Student: The target is the HTH-type transcriptional activator HxlR, with the sequence: MRLLWFIIEGFQRPSELQRKIPGASSRVLNVQLKELENHELVEKIIYPVVPPKVEYFLTEFGKSLIPVIGAIGQWGDEHDQRLRTLIEKNIQP

The starting minibinder is: MSLEEKKVDAILDIITAIITAIIVIKNPKKLGLSKKEVRSILGLAGTAIKTSLMILEELEEEEEAHQ

A model of the two together, with the target as the first chain:
């Protein structure tokens, strides 16, 4: 869920997305990006330069999800600290 | 970001994915969602749960390697 939210916010390169999700290995990130492509939510563009430049862009279908994904993402941002505190209480006695 | 913060982050993404799926399943027409949009959101929620579990497994392996 968070990866699509970051792409909506304008993070387009795998390196930028990796920095936004530092707990995810490149393997995990690639699984998530592939699923976004499979659902036709993003397009991958590979620029013919050295070194190769890869960017992900929202499709028109991906843009249609912005109202819903954006609302959920904004709700998560507004409650981030509260949710993290609840999680910490439940994983550490 | 610490190891514990990364674990909390992954758990939060699982929780958010579950909440998203529940909201979308319960009232898709009130959200203005087509059948295709619902299917895609539920698919992404499933992937988010799967990949967040992969993150937790990889973080546990890193923790054990330091012990």
């Amino acid at each position: 869920m968070r990866l699509l939210w970051f792409i909506i916010e304008g993070f387009q390169r795998p390196s930028e997305l990796q920095r936004k999700i530092p707990g995810a290995s490149s393997r995990v990130l690639n699984v998530q990006l592939k699923e976004l492509e499979n659902h036709e939510l993003v397009e991958k563009i590979i620029y013919p330069v050295v070194p190769p430049k890869v960017e992900y862009f929202l499709t028109e279908f991906g843009k249609s999800l912005i109202p819903v994904i954006g609302a959920i993402g904004q709700w998560g941002d507004e409650h981030d600290q509260r949710l993290r505190t609840l999680i910490e209480k439940n994983i550490q006695p | 970001m610490s190891l514990e913060e990364k674990k909390v982050d992954a758990i939060l993404d699982i929780i958010t994915a579950i909440i998203t799926a529940i909201i979308v399943i319960k009232n898709p027409k009130k959200l203005g969602l087509s059948k295709k949009e619902v299917r895609s959101i539920l698919g992404l929620a499933g992937t988010a749960i799967k990949t967040s579990l992969m993150i937790l497994e990889e973080l546990e392996e890193e923790e054990e390697a330091h012990q």

Tutor: All the structures and outcomes here are predictions from modelled interfaces, and none is measured.

Student: The first trial is S40T, in the binder's second helix. How does it do?

Tutor: It ranks about level with the start, which remains the working design. Serine lies against target H39 and F61, and threonine, with its extra methyl, also reaches target L41. Binder E37 loses its hydrogen bond to target S64, so gains and losses may cancel.

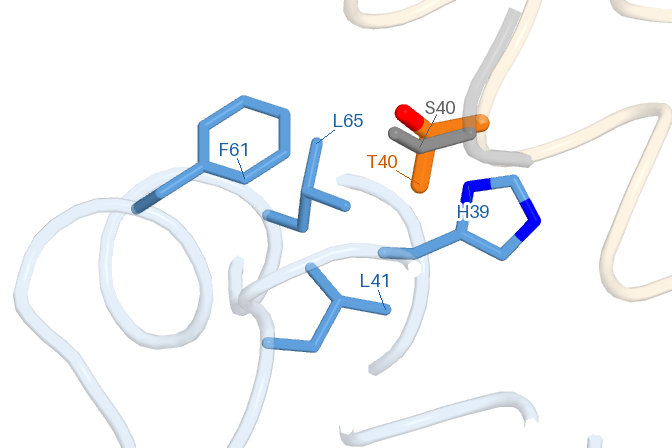
Binder S40T, with the old side chain in gray, the new one in orange and target H39, L41, F61 and L65 in blue. Throughout, dashed lines are the polar contacts of just the one model drawn; the discussion ignores those that don't recur across predictions.

Student: What about D13E, in the first helix?

Tutor: It ranks better and joins the working design. Aspartate touches only target R2, whereas glutamate lies against target M1 and R2 and hydrogen-bonds to their backbone. The extra methylene probably brings the carboxylate within reach of those groups.

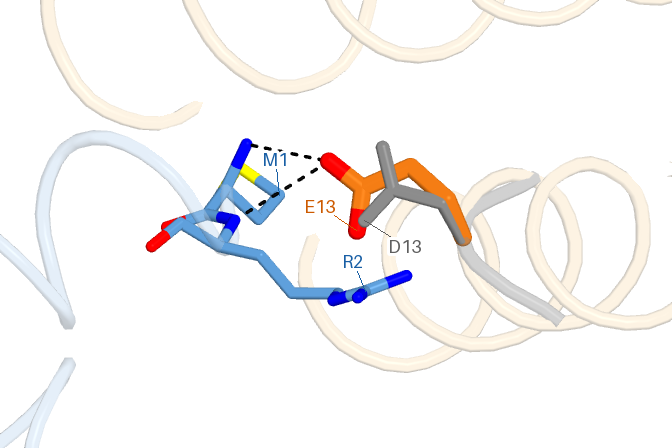
Binder D13E beside target M1 and R2.

Student: And S40N?

Tutor: That scores far below the working design. Serine now hydrogen-bonds to target H39, but asparagine loses H39 altogether and keeps only F61. Farther along the helix, binder L44 leaves target L36, and binder T47 loses its hydrogen bond to target E35. The bulkier amide may fit poorly here.

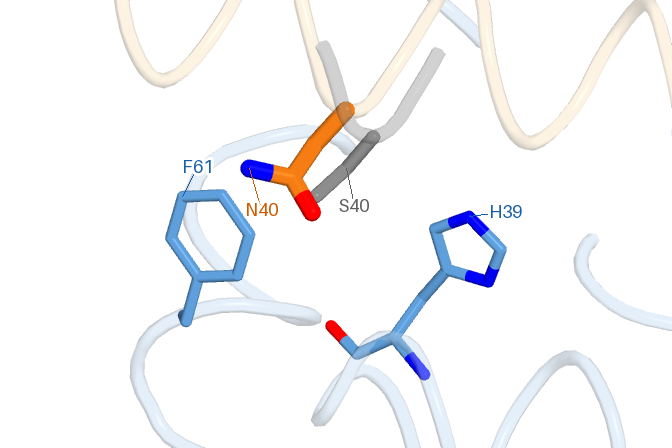
Binder S40N with target H39 and F61.

Student: What happens with L44Q, one helical turn along?

Tutor: It is computed to be strongly unfavorable. Leucine nestles against target L36 and L41. With glutamine, the binder's placement is too uncertain to describe any contacts. A likely reason is that a polar amide gives up water on burial and finds little compensation among leucines.

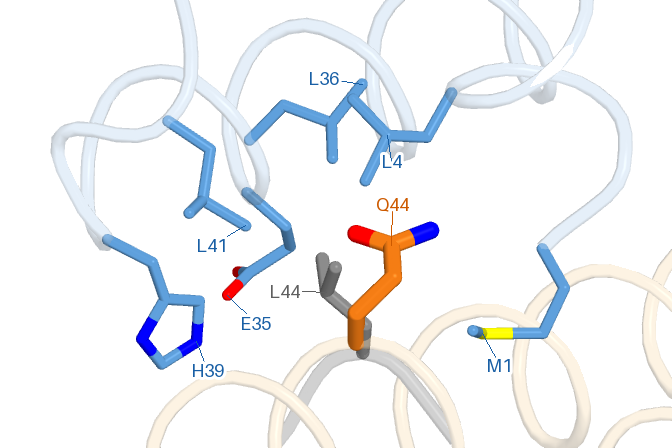
Binder L44Q amid target M1, L4, E35, L36, H39 and L41.

Student: How does S40T fare with E13 in place?

Tutor: Again it ranks about the same, and serine stays. Threonine touches target H39, L41 and F61 but lacks the hydrogen bond to H39. The L44 and T47 contacts lost with asparagine go here too, so those losses cannot by themselves explain that result. Being small enough to stay against H39 may matter more.

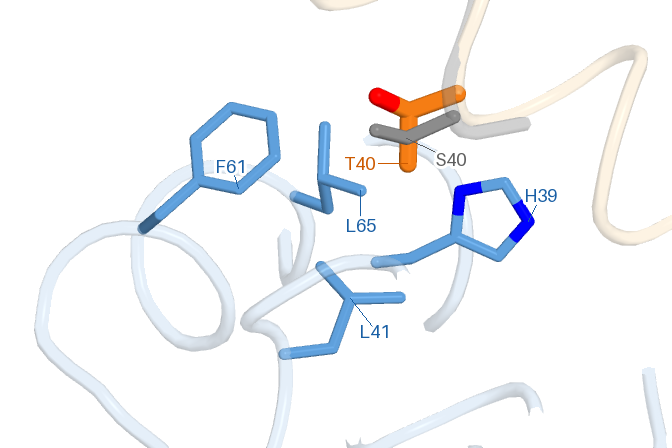
Binder S40T near target H39, L41, F61 and L65.

Student: What does A48Y do?

Tutor: It ranks far worse. Alanine, in the second helix, only grazes target M1, while tyrosine presses against target M1 and Q32. However, binder E13 no longer rests on that methionine, and binder S40 loses its hydrogen bond to target H39. The ring probably needs more room than there is and shifts the binder.

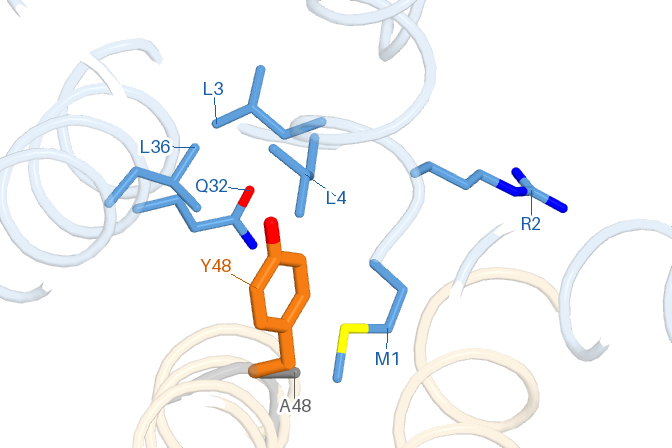
Binder A48Y among target M1, R2, L3, L4, Q32 and L36.

Student: And L59F, toward the end of that helix?

Tutor: The result scores far below the working design. Both side chains merely brush target G23, and the only loss is binder I55's contact with that glycine. The contacts do not explain so large a drop.

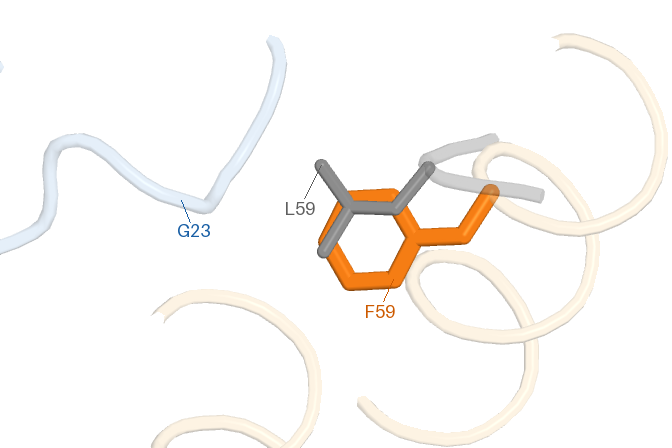
Binder L59F near target G23.

Student: How does E37Q turn out?

Tutor: It is computed to be favorable and is carried forward. Near the start of the second helix, both residues lie against target F61 and L65 and hydrogen-bond to target S64. With contacts unchanged, I infer that a neutral amide costs less to bury beside those hydrophobic residues than a charged carboxylate.

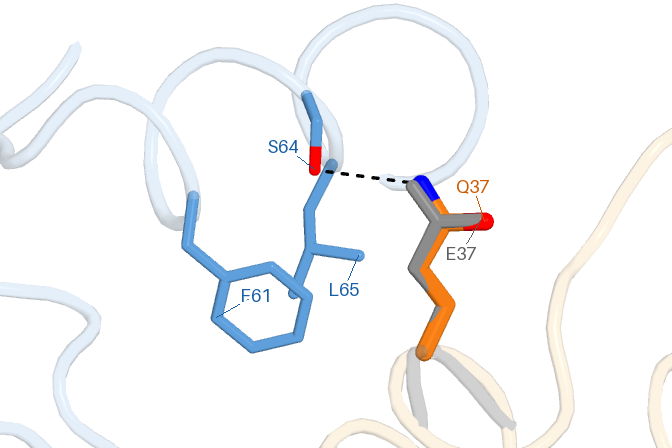
Binder E37Q with target F61, S64 and L65.

Student: What about T16L, back in the first helix?

Tutor: This scores above the working design, so it is kept along with E13 and Q37. Threonine hardly reaches target I72, while leucine settles against target R2 and W75. Binder E13 also gains a salt bridge to R2, and binder D9 a backbone hydrogen bond with it. Leucine plausibly fills a gap and steadies the arginine, and it generally suits helices better than threonine.

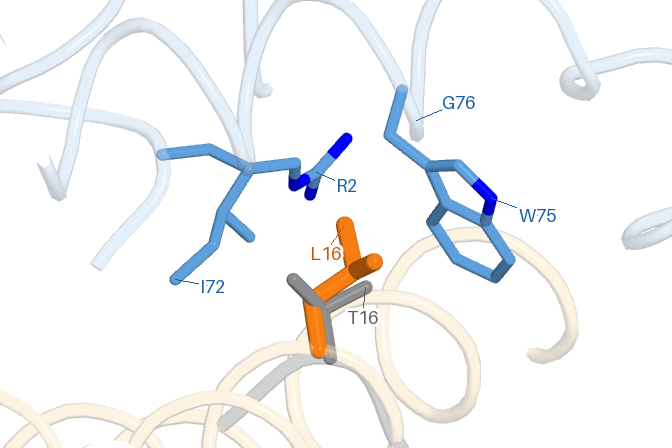
Binder T16L with target R2, I72, W75 and G76.

Student: What comes of V8I?

Tutor: The ranking hardly moves, and valine stays. Early in the first helix, valine already meets target R84 and I87. Isoleucine extends to target E88 and I91, but the added contact brings no clear predicted benefit.

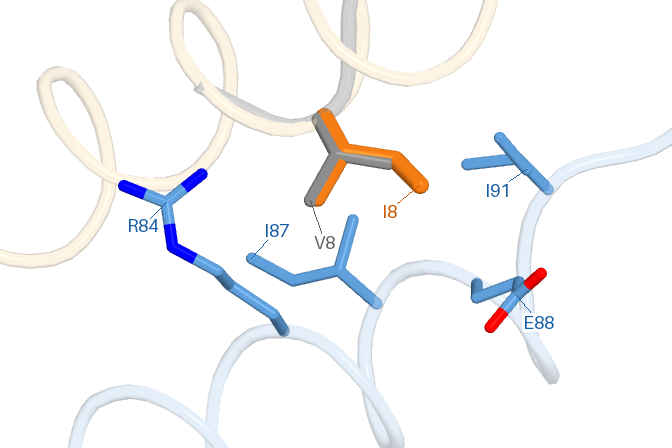
Binder V8I beside target R84, I87, E88 and I91.

Student: And K6M, nearby?

Tutor: It is computed to be about neutral and is not kept. Lysine and methionine both rest against G23 in a target loop. That contact apparently has no need of a positive charge.

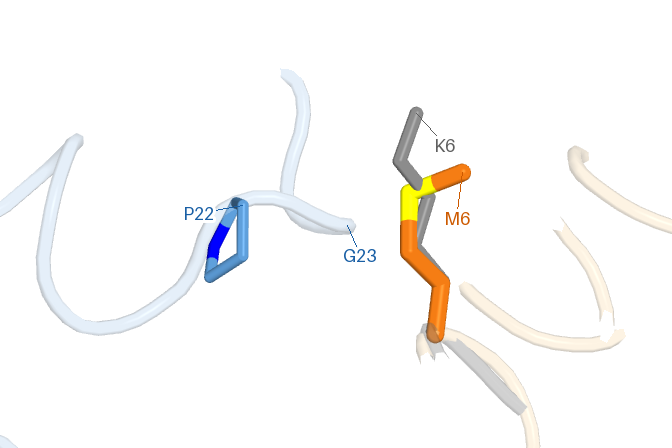
Binder K6M near target P22 and G23.

Student: How does L12R compare?

Tutor: It ranks worse. Leucine, in the first helix, fits against target L83, R84 and I87. Arginine instead meets target G76 and forms salt bridges with target D77 and D80, but it also brings positive charge close to target R2 and R84. Binder E13 loses its salt bridge to R2. Repulsion and lost hydrophobic contact probably outweigh the new pairings.

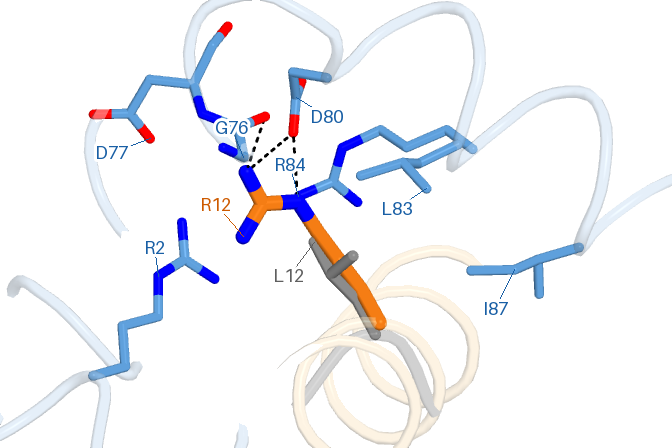
Binder L12R among target R2, G76, D77, D80, L83, R84 and I87.

Student: What is the outcome for S52N?

Tutor: It is computed to be unfavorable. Serine, in the second helix, has no consistent contact with the target, and asparagine just skims target Q32. Meanwhile, binder E13 stops resting on target M1, and binder L16 leaves target R2. The larger residue may disturb that region indirectly, though the cause is unclear.

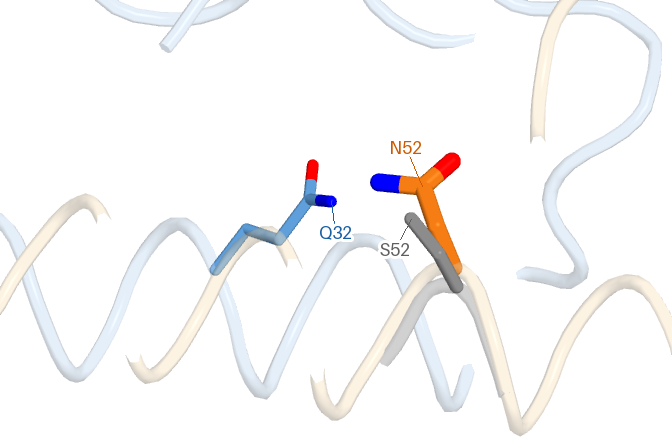
Binder S52N near target Q32.

Student: And I41L in the binder?

Tutor: It scores level with the working design, which keeps isoleucine. Both side chains, in the second helix, cover target L65 and V68. Leucine adds target I69, while binder L44 loses touch with target E35. This hydrophobic patch seems to accept either shape.

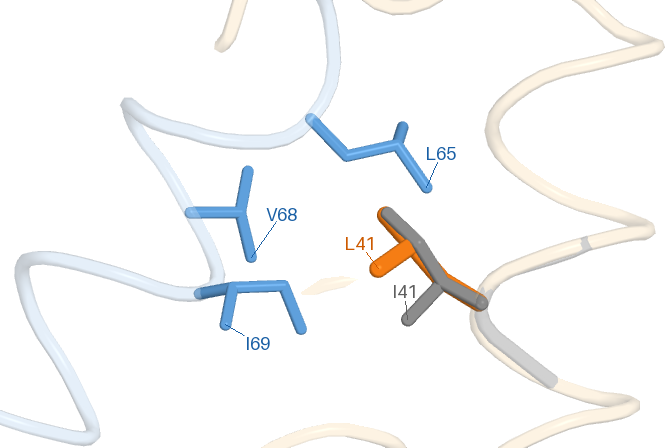
Binder I41L beside target L65, V68 and I69.

Student: What does L12A do?

Tutor: It scores below the working design. Alanine retains target L83 but cannot reach R84 or I87, and binder L16 comes away from target R2. Since alanine and arginine both rank worse, leucine's nonpolar bulk is probably what counts here.

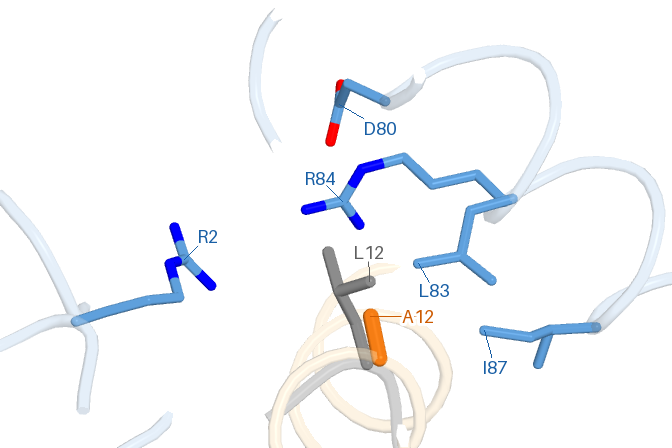
Binder L12A with target R2, D80, L83, R84 and I87.

Student: How about E4K, near the binder's N-terminus?

Tutor: It ranks much the same and is left out. Glutamate makes only glancing contact with target I91. Lysine lies against target E88 without a salt bridge, so charge may matter little at this edge.

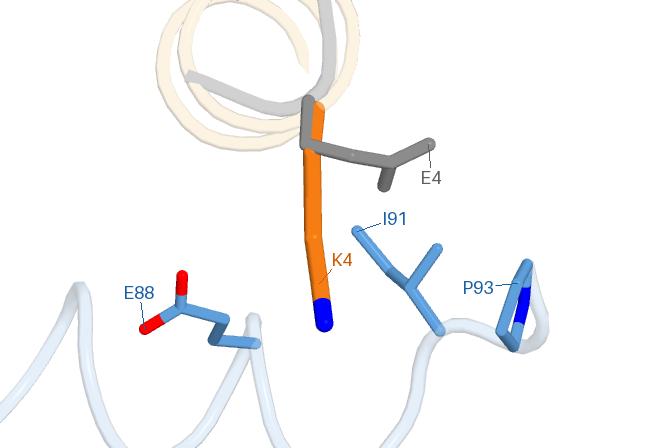
Binder E4K near target E88, I91 and P93.

Student: And E58D?

Tutor: That is computed to be roughly neutral, and glutamate stays. Late in the second helix, glutamate forms a salt bridge with target R27, whereas the shorter aspartate holds no lasting contact. The bridge seems to contribute little, perhaps because water competes for both charges.

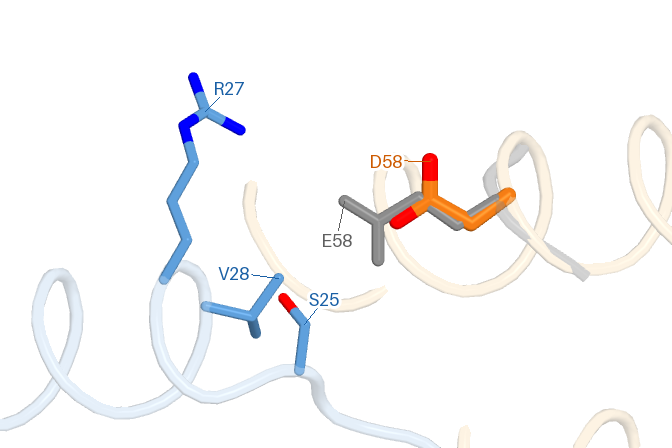
Binder E58D with target S25, R27 and V28.

Student: Which design comes out best overall?

Tutor: The one carrying D13E, T16L and E37Q. It ranks far better than the start, and its interface is predicted with confidence. Its sequence is: MSLEEKKVDAILEIILAIITAIIVIKNPKKLGLSKKQVRSILGLAGTAIKTSLMILEELEEEEEAHQ

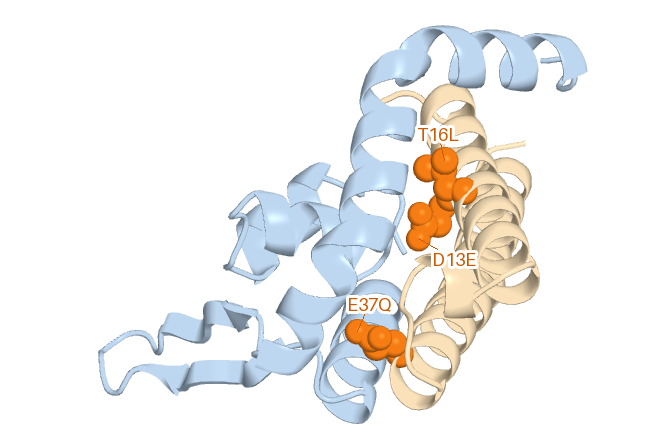
The final complex, with the target in pale blue, the binder in pale orange and the changed side chains as orange spheres.

Student: What does this target want from a binder?

Tutor: The predictions favor hydrophobic side chains along both helices. That means leucine at binder position 12 against target L83, R84 and I87, at 16 against target R2 and W75, and at 44 against target L36 and L41. Binder position 41 takes isoleucine or leucine over target L65 and V68.

Among polar residues, they favor glutamate at binder position 13, long enough to reach the backbone of target M1 and R2, and neutral glutamine at 37, bonding to target S64 beside F61 and L65. Small residues suit binder positions 40, 48 and 52: serine or threonine, alanine, and serine, respectively.

They disfavor glutamine at binder position 44, alanine or arginine at 12, asparagine at 40 or 52, and aromatic rings at 48 or, for unclear reasons, 59. Binder positions 4, 6, 8 and 58 tolerate the replacements tried, so a contact gained or lost there need not change predicted binding.